Mutating a minibinder against flagellar protein FlbD

The target is flagellar protein FlbD, possibly just one domain of it: MSHARQVMIELTRLTGETFKLNVLMIEQIQSHPDTTITLVNGKKLVVADTEDEVSERILAVYRSAGFSAVHIETGDKDE

The starting minibinder is: QRRRGLLNPRANSPAAQAFLRELFAYLRRRGFAVLYVVDDRGRILRFIVYRPASVSDAAWERLQAALREGARTGDFREARRRARRILRAQ

Modelled complex:
Amino acid sequence: MSHARQVMIELTRLTGETFKLNVLMIEQIQSHPDTTITLVNGKKLVVADTEDEVSERILAVYRSAGFSAVHIETGDKDE
Amino acid sequence: QRRRGLLNPRANSPAAQAFLRELFAYLRRRGFAVLYVVDDRGRILRFIVYRPASVSDAAWERLQAALREGARTGDFREARRRARRILRAQ
């Protein structure tokens, strides 16, 4: 069972203003040049938080809500 | 850094990336949450698929295997076909 507070993360706009975002709305994170979050409805948000910070907060919320997940890298194998 | 967790160059090709996005669209239509991280060219570097309550333990295990195999081979078109078969069978 999900609660609204259990699926929210706090983020910071480039202006310094904080806001809360439902992690279920997040589809894509791009880290360059600034962290840009694309929502499932196509809306884009630019935040001051780093991609690592956003990703960690998202994972923490899903973990606390008891979701099972799989993490997969799509990159090349290096030697 | 040369030893990063990059798996298969074919998974990063434009064709593989397009099929991967189609797979994500399919999974989202079936109720999965999918999050992915991209580089500055929009190429998907990693992704996370979250299991919905409607998916059985057995189907979830098989789906994870299909996704990992797709990432290993770069064949996300096949991964989508397997996902469809798995999810229809449950």

All structures and binding effects here are computed, and would need experiments to confirm them.

The first trial, F76L, shrinks the binder's Phe76, a residue in helix 3 that only grazes the target's Thr74. Is this variant a stronger or a weaker binder than the template, meaning the best design so far?

Prediction: A weaker one. Leu76 has no lasting contact with the target, and a new salt bridge from binder Arg4 to target Glu73 does not compensate. The aromatic ring may help support the binder's own fold.

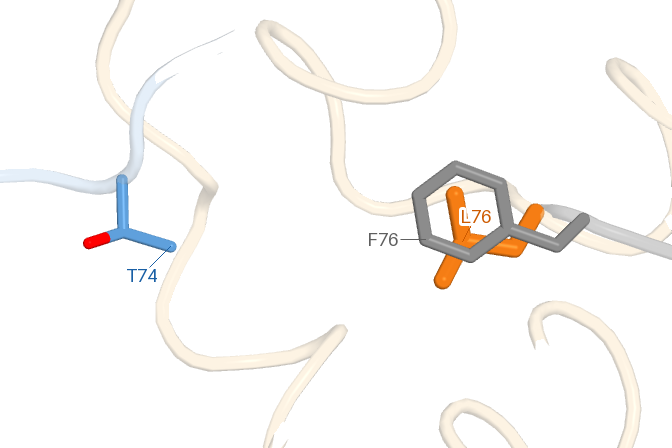
F76L beside target Thr74, with the old side chain in gray, the new one in orange and the target in blue. Each close-up shows one of several predicted models, with close polar atoms joined by dashes; a bond that most other predictions lack is treated as absent in the text.

L20Y puts a ring in place of Leu20, in binder helix 1, which also just brushes target Thr74. Before it goes on an order sheet, does it hurt binding?

Prediction: Yes, binding suffers. Tyr20 does rest against Thr74, so the contacts alone do not explain the loss.

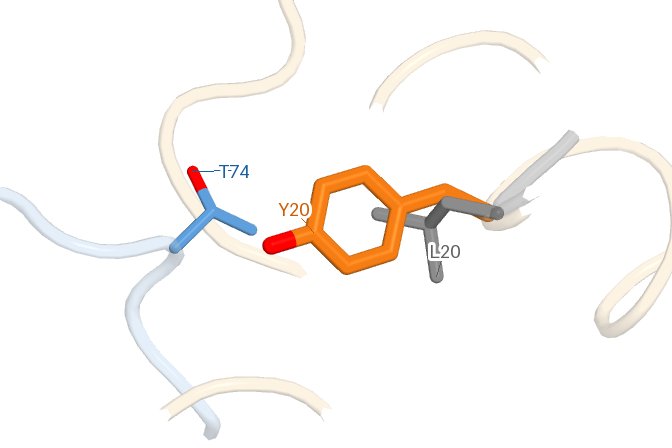
L20Y beside target Thr74.

L7Y changes a binder loop leucine that lightly touches the target's Glu73, Gly75, Asp76 and Lys77. Is it affinity-enhancing, affinity-reducing or neutral?

Prediction: Neutral, so the template stays. Tyr7 only skims target Thr74. Changes elsewhere may cancel out: binder Asn8 gains a hydrogen bond to the Thr74 backbone, for example, while binder Tyr36 loses one to target Gln28.

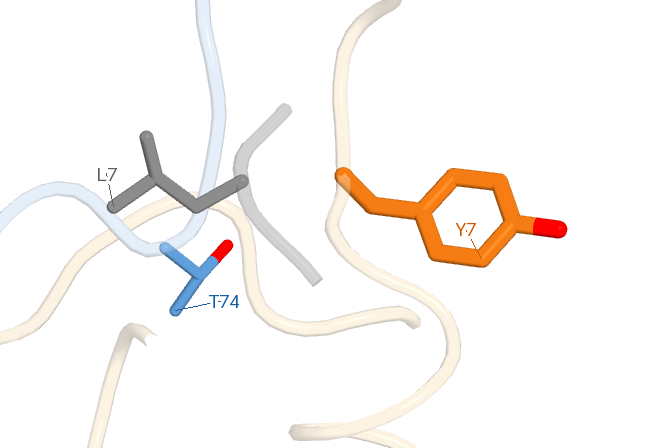
L7Y near target Thr74, with the old binder overlaid on the new pose.

The next trial combines L6G, N8I and Y50R. The binder's Leu6 and Asn8 brush the target's C-terminal loop, while Tyr50, in strand 2, lies against target Tyr62 and Ala69. How does this combination rate for binding?

Prediction: Very harmful, most likely. The binder adopts a different pose, with Gly6 and Ile8 out of steady contact and Arg50 touching target Ile29 and forming salt bridges to Glu51 and Asp52. Putting a charge on a largely nonpolar patch is a plausible cause, but no single mutation is isolated.

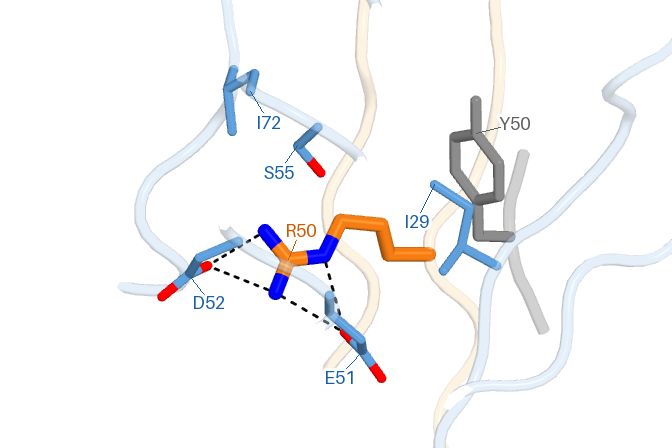
Y50R with target Ile29, Glu51 and Asp52, the old binder overlaid on the new pose.

L35R replaces Leu35 of binder strand 1, which nestles among the target's Ile26, Ile29 and Ile58. Will it let the binder engage more strongly?

Prediction: No, less strongly. Arg35 still reaches Ile26 and Ile58 and hydrogen-bonds to target Tyr62, but loses Ile29. One hydrogen bond probably cannot repay the cost of placing a charge among isoleucines.

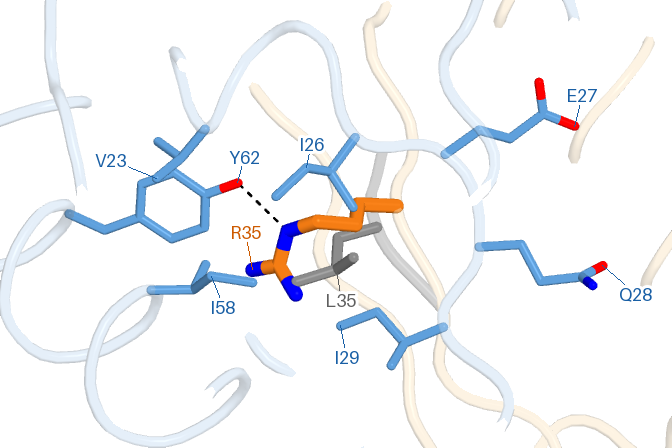
L35R among target Ile26, Ile29, Ile58 and Tyr62.

Q64I makes Gln64 nonpolar where binder helix 2 meets target Val70. Which describes the variant better, stronger or weaker than the template?

Prediction: Neither; it binds about equally and is not kept. Ile64 holds the Val70 contact, suggesting that either side chain supplies enough surface. Elsewhere, binder Asp40 loses touch with target His32.

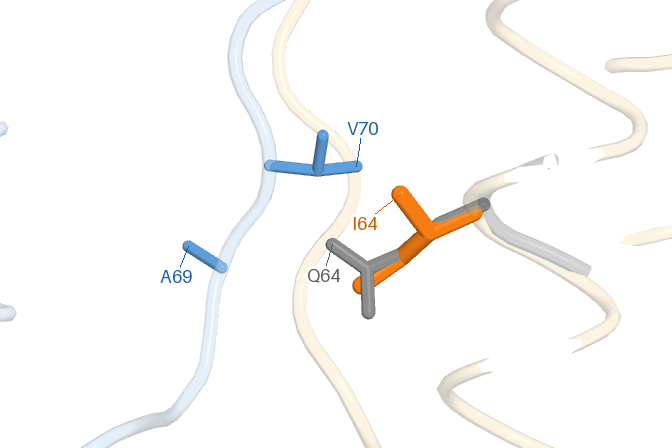
Q64I beside target Ala69 and Val70.

P9S swaps out a binder loop proline that has no stable target contact. Before we order it, would it harm binding?

Prediction: No, it is essentially neutral, and the template is unchanged. Ser9 merely grazes target Thr74 and Gly75, so little seems to depend on proline's rigidity here.

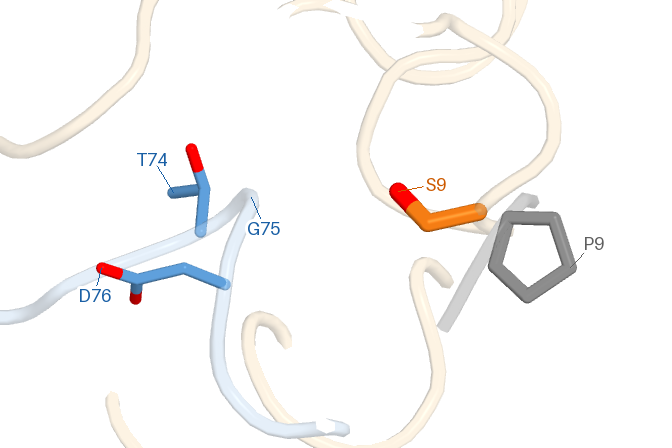
P9S near target Thr74, Gly75 and Asp76.

R28V shortens Arg28 of binder helix 1, which leans on target Val40. Should it be classed as raising affinity, lowering it or neutral?

Prediction: Neutral, and Arg28 stays. Val28 makes no consistent contact, which suggests the Val40 interaction is worth little.

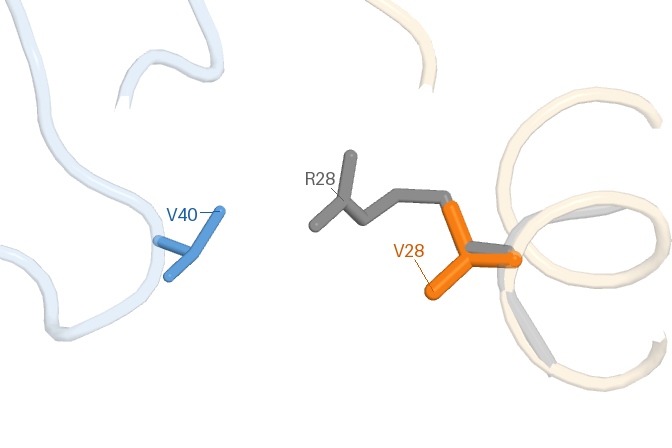
R28V near target Val40.

L6P, A33R and Y36H come together. In the binder, Leu6 skims the target's C-terminal loop and Ala33 has no steady partner. Tyr36, in strand 1, pairs its backbone with target Glu27 and Ile29, and also packs against and hydrogen-bonds to Glu27 and Gln28. How should we rate the set?

Prediction: Beneficial, most likely, and all three enter the template. Arg33 lies against target Leu24 and hydrogen-bonds to its backbone. His36 keeps the strand pairing and the Gln28 contacts, Pro6 has no stable contact, and binder Leu35 loses target Ile58. The new hold on Leu24 may explain the gain, though the credit cannot be divided.

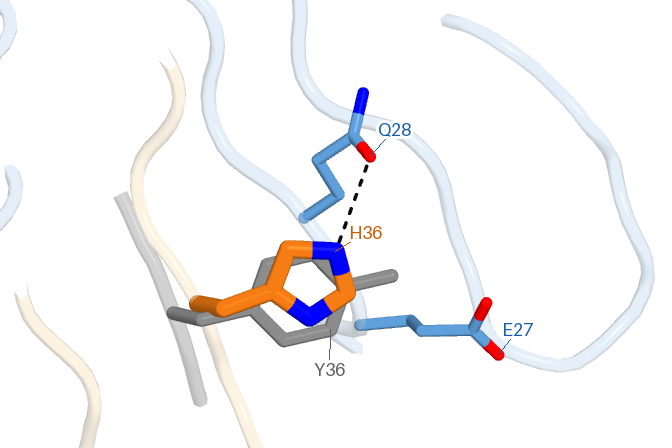
Y36H beside target Glu27 and Gln28.

V34Y enlarges Val34 of binder strand 1, which has only a glancing contact with target Glu27. Will the binder hold on more strongly?

Prediction: Yes, more strongly, and Tyr34 joins the template. It only brushes target Ile26 and Glu27, so the benefit may be indirect. Binder Arg28 gains a salt bridge to Glu27, and binder Leu35 now meets Glu27 and Ile58, although the binder's Asn12 and His36 lose hydrogen bonds to target Thr74 and Gln28, respectively.

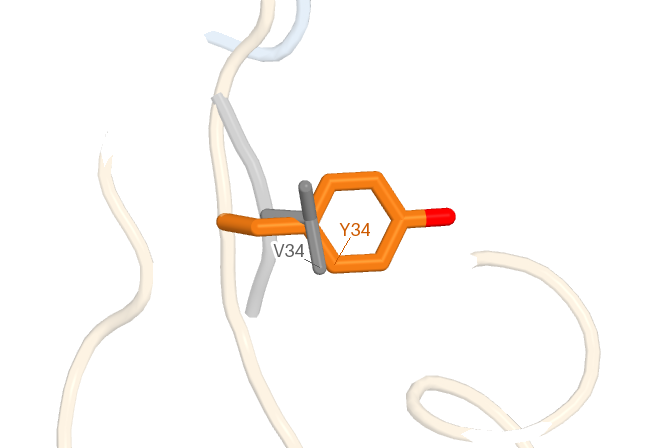
V34Y, with no target residue close enough to draw.

F47I alters Phe47 in binder strand 2, which pairs its backbone with target Ile72 and packs against Ile72 and Thr74. Is the result a stronger binder or a weaker one?

Prediction: A much weaker one. Ile47 retains the backbone pairing but loses the packing. The smaller, branched side chain apparently cannot cover the surface that the ring does.

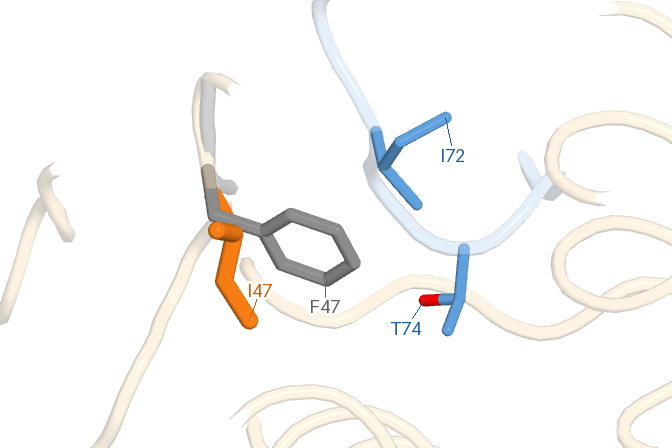
F47I beside target Ile72 and Thr74.

H36N changes the binder's His36, which now holds target Glu27 and Ile29 through its backbone alone. Before it joins an order, does it cost any binding?

Prediction: Yes, binding suffers. Asn36 makes the same backbone bonds, while binder Val49 loses its packing against target Val70 and the binder's Tyr34 and Leu35 gain contacts. The cause is unclear, though asparagine's low preference for strands may contribute.

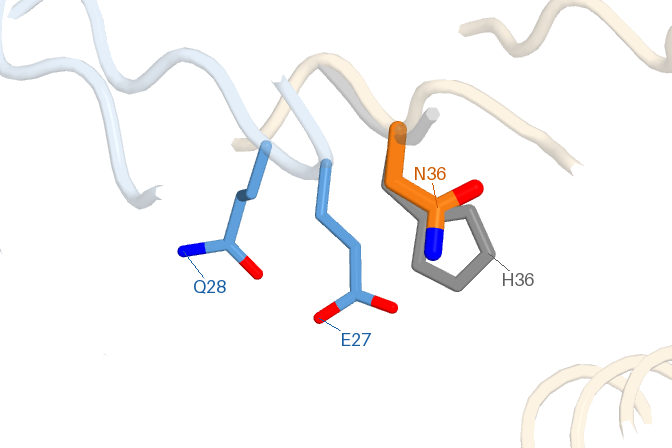
H36N beside target Glu27 and Gln28.

R46P replaces Arg46 of binder strand 2, which forms salt bridges with target Glu51 and Asp52, hydrogen-bonds to His71 and rests on His71 and Glu73. Does it enhance affinity, reduce it or leave it alone?

Prediction: It reduces affinity sharply. The pose changes, and Pro46 scarcely touches target Leu24 and Tyr62. Proline removes the positive charge and probably distorts the strand as well.

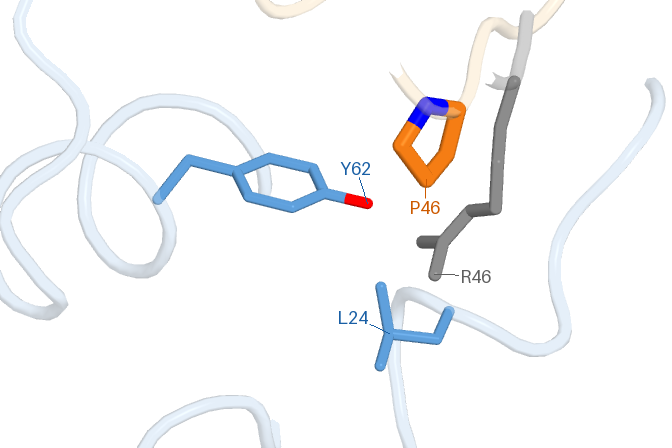
R46P with target Leu24 and Tyr62, the old binder overlaid on the new pose.

R68P changes Arg68, which reaches from binder helix 2 to target Ile72. How does it rate as a change to binding?

Prediction: Very harmful, most likely. Pro68 still touches Ile72, and hydrogen bonds appear elsewhere, though binder Val49 stops packing against target Val70. These shifts hardly explain so large a drop. Proline lacks the amide hydrogen that a helix relies on, and may destabilize this one.

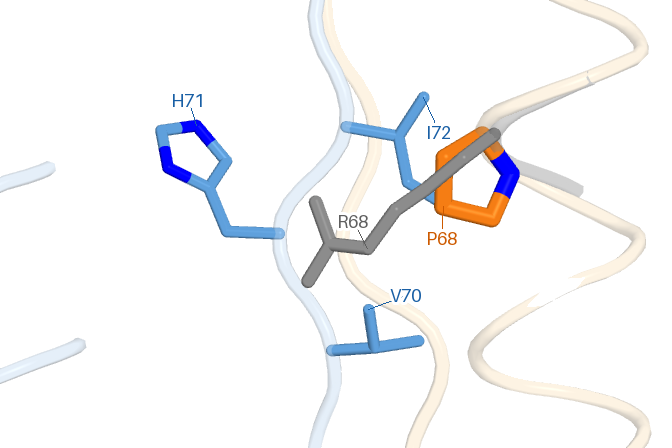
R68P near target Val70, His71 and Ile72.

Q1E, A11P and V49A share a trial. The binder's Gln1 grazes target Ser31 and Pro33, its Ala11 sits against target Thr74, and its Val49, in strand 2, both pairs with and packs against target Val70. Will this variant engage more strongly?

Prediction: No, far less strongly. The binder docks differently, with Glu1 and Pro11 lacking stable contacts and Ala49 pairing with Glu27 and Ile29 on another target strand. Losing a strand-favoring valine could be responsible, but so could the other mutations.

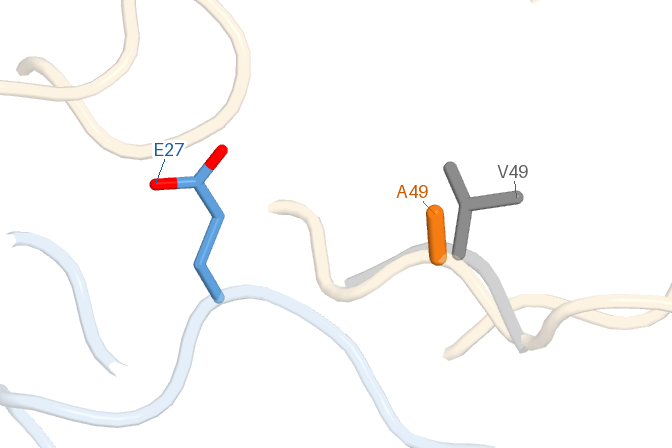
V49A with target Glu27, the old binder overlaid on the new pose.

R4Y replaces a binder loop arginine that has no steady partner on the target. Is the variant stronger or weaker than the template?

Prediction: Weaker. Tyr4 skims target Glu51, Glu73 and Asp78, and binder Leu35 loses target Ile58. With so many acidic groups nearby, a positive charge may help even without a fixed contact.

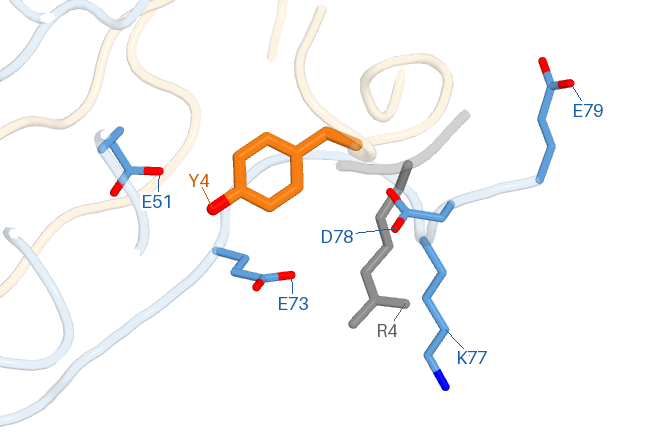
R4Y near target Glu51, Glu73 and Asp78.

R46K exchanges the binder's Arg46, with its salt bridges to target Glu51 and Asp52 and its contacts with His71 and Glu73, for lysine. If we ordered it, should we expect binding to suffer?

Prediction: No, it actually helps, and Lys46 goes into the template. It keeps the salt bridges and packing, gives up the His71 hydrogen bond and also settles against Glu51. Unlike proline, lysine preserves the charge and a normal backbone, and its smaller tip may fit this acidic spot better than arginine's.

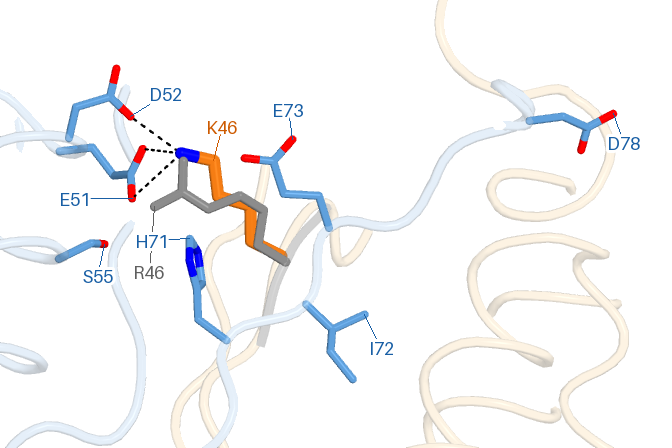
R46K among target Glu51, Asp52, His71 and Glu73.

L20A, R28A and V38M are made together. Binder Leu20 brushes target Thr74, and binder Arg28 forms a salt bridge with target Glu27. Val38, in binder strand 1, pairs with target Ile29 and packs against Gln28 and Gln30. Is the combination affinity-enhancing, affinity-reducing or neutral?

Prediction: Strongly affinity-reducing. Met38 keeps valine's contacts, but neither alanine holds the target. The lost salt bridge, which was absent when R28V was tried, may matter, as may poorer packing within the binder. The trial cannot separate these effects.

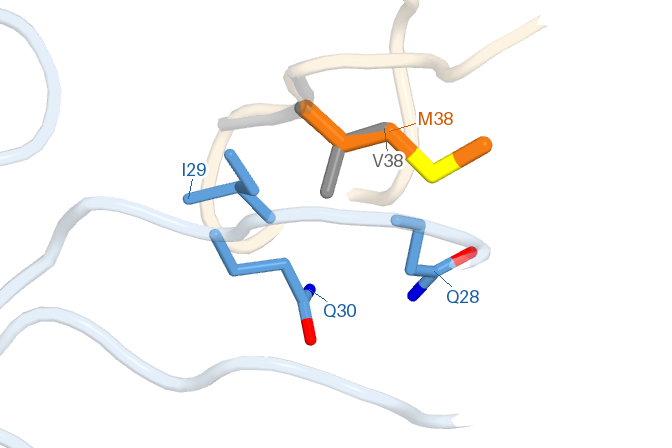
V38M beside target Gln28, Ile29 and Gln30.

V38N makes that same binder valine polar, where it lies across from target Gln28, Ile29 and Gln30. How does this mutation rate?

Prediction: Harmful, most likely. Asn38 keeps the backbone pairing and adds a hydrogen bond to Gln28, but loses Gln30. Valine's branched shape probably suits the strand better.

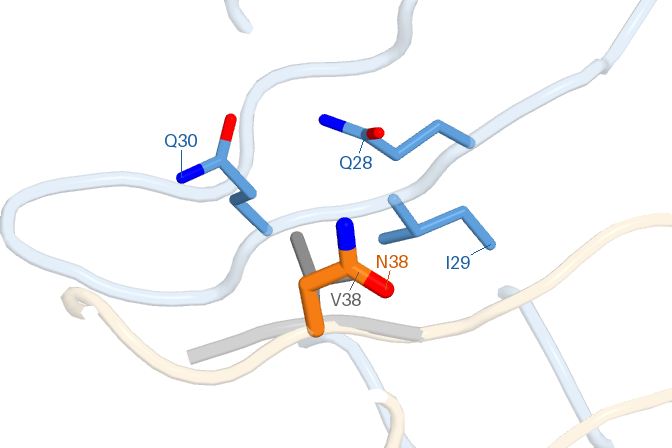
V38N beside target Gln28, Ile29 and Gln30.

The best design overall carries L6P, A33R, V34Y, Y36H and R46K. It is predicted to bind far better than the starting design, and its interface is modelled with confidence.

Its sequence is: QRRRGPLNPRANSPAAQAFLRELFAYLRRRGFRYLHVVDDRGRILKFIVYRPASVSDAAWERLQAALREGARTGDFREARRRARRILRAQ

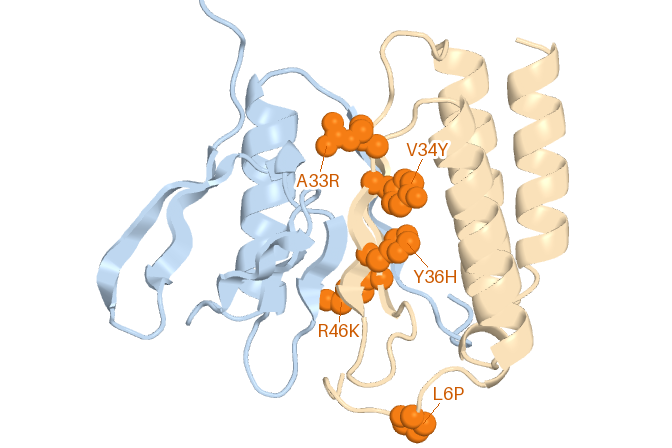
The whole final complex, with the target in pale blue, the binder in pale orange and side chains that differ from the start as orange spheres.

The predictions favor a binder that pairs with two target strands. Binder positions 36 and 38 make backbone hydrogen bonds along target Glu27 to Ile29, while positions 45, 47, 49 and 51 follow target Thr74, Ile72, Val70 and Ser68. Histidine at 36 and valine at 38 both fare better than asparagine.

Among the binder's side chains, the predictions favor nonpolar Leu35 against the target's isoleucines, aromatic Phe47 over target Ile72, and a positive charge at 46, preferably lysine, facing target Glu51 and Asp52. Tyr34 seems to help indirectly. The binder's Arg33, Val49 and Tyr50 make plausible supporting contacts, though none was tested alone, and its helix 2 covers target Val70 and Ile72.

The changes to avoid, by these predictions, are proline at binder positions 46 and 68, arginine at 35 and loss of the ring at 47. Positions 7, 9 and 64 tolerate the mutations tried, but sparse contact is no guarantee of freedom: replacing Arg4, Leu20 or Phe76 also lowers predicted binding.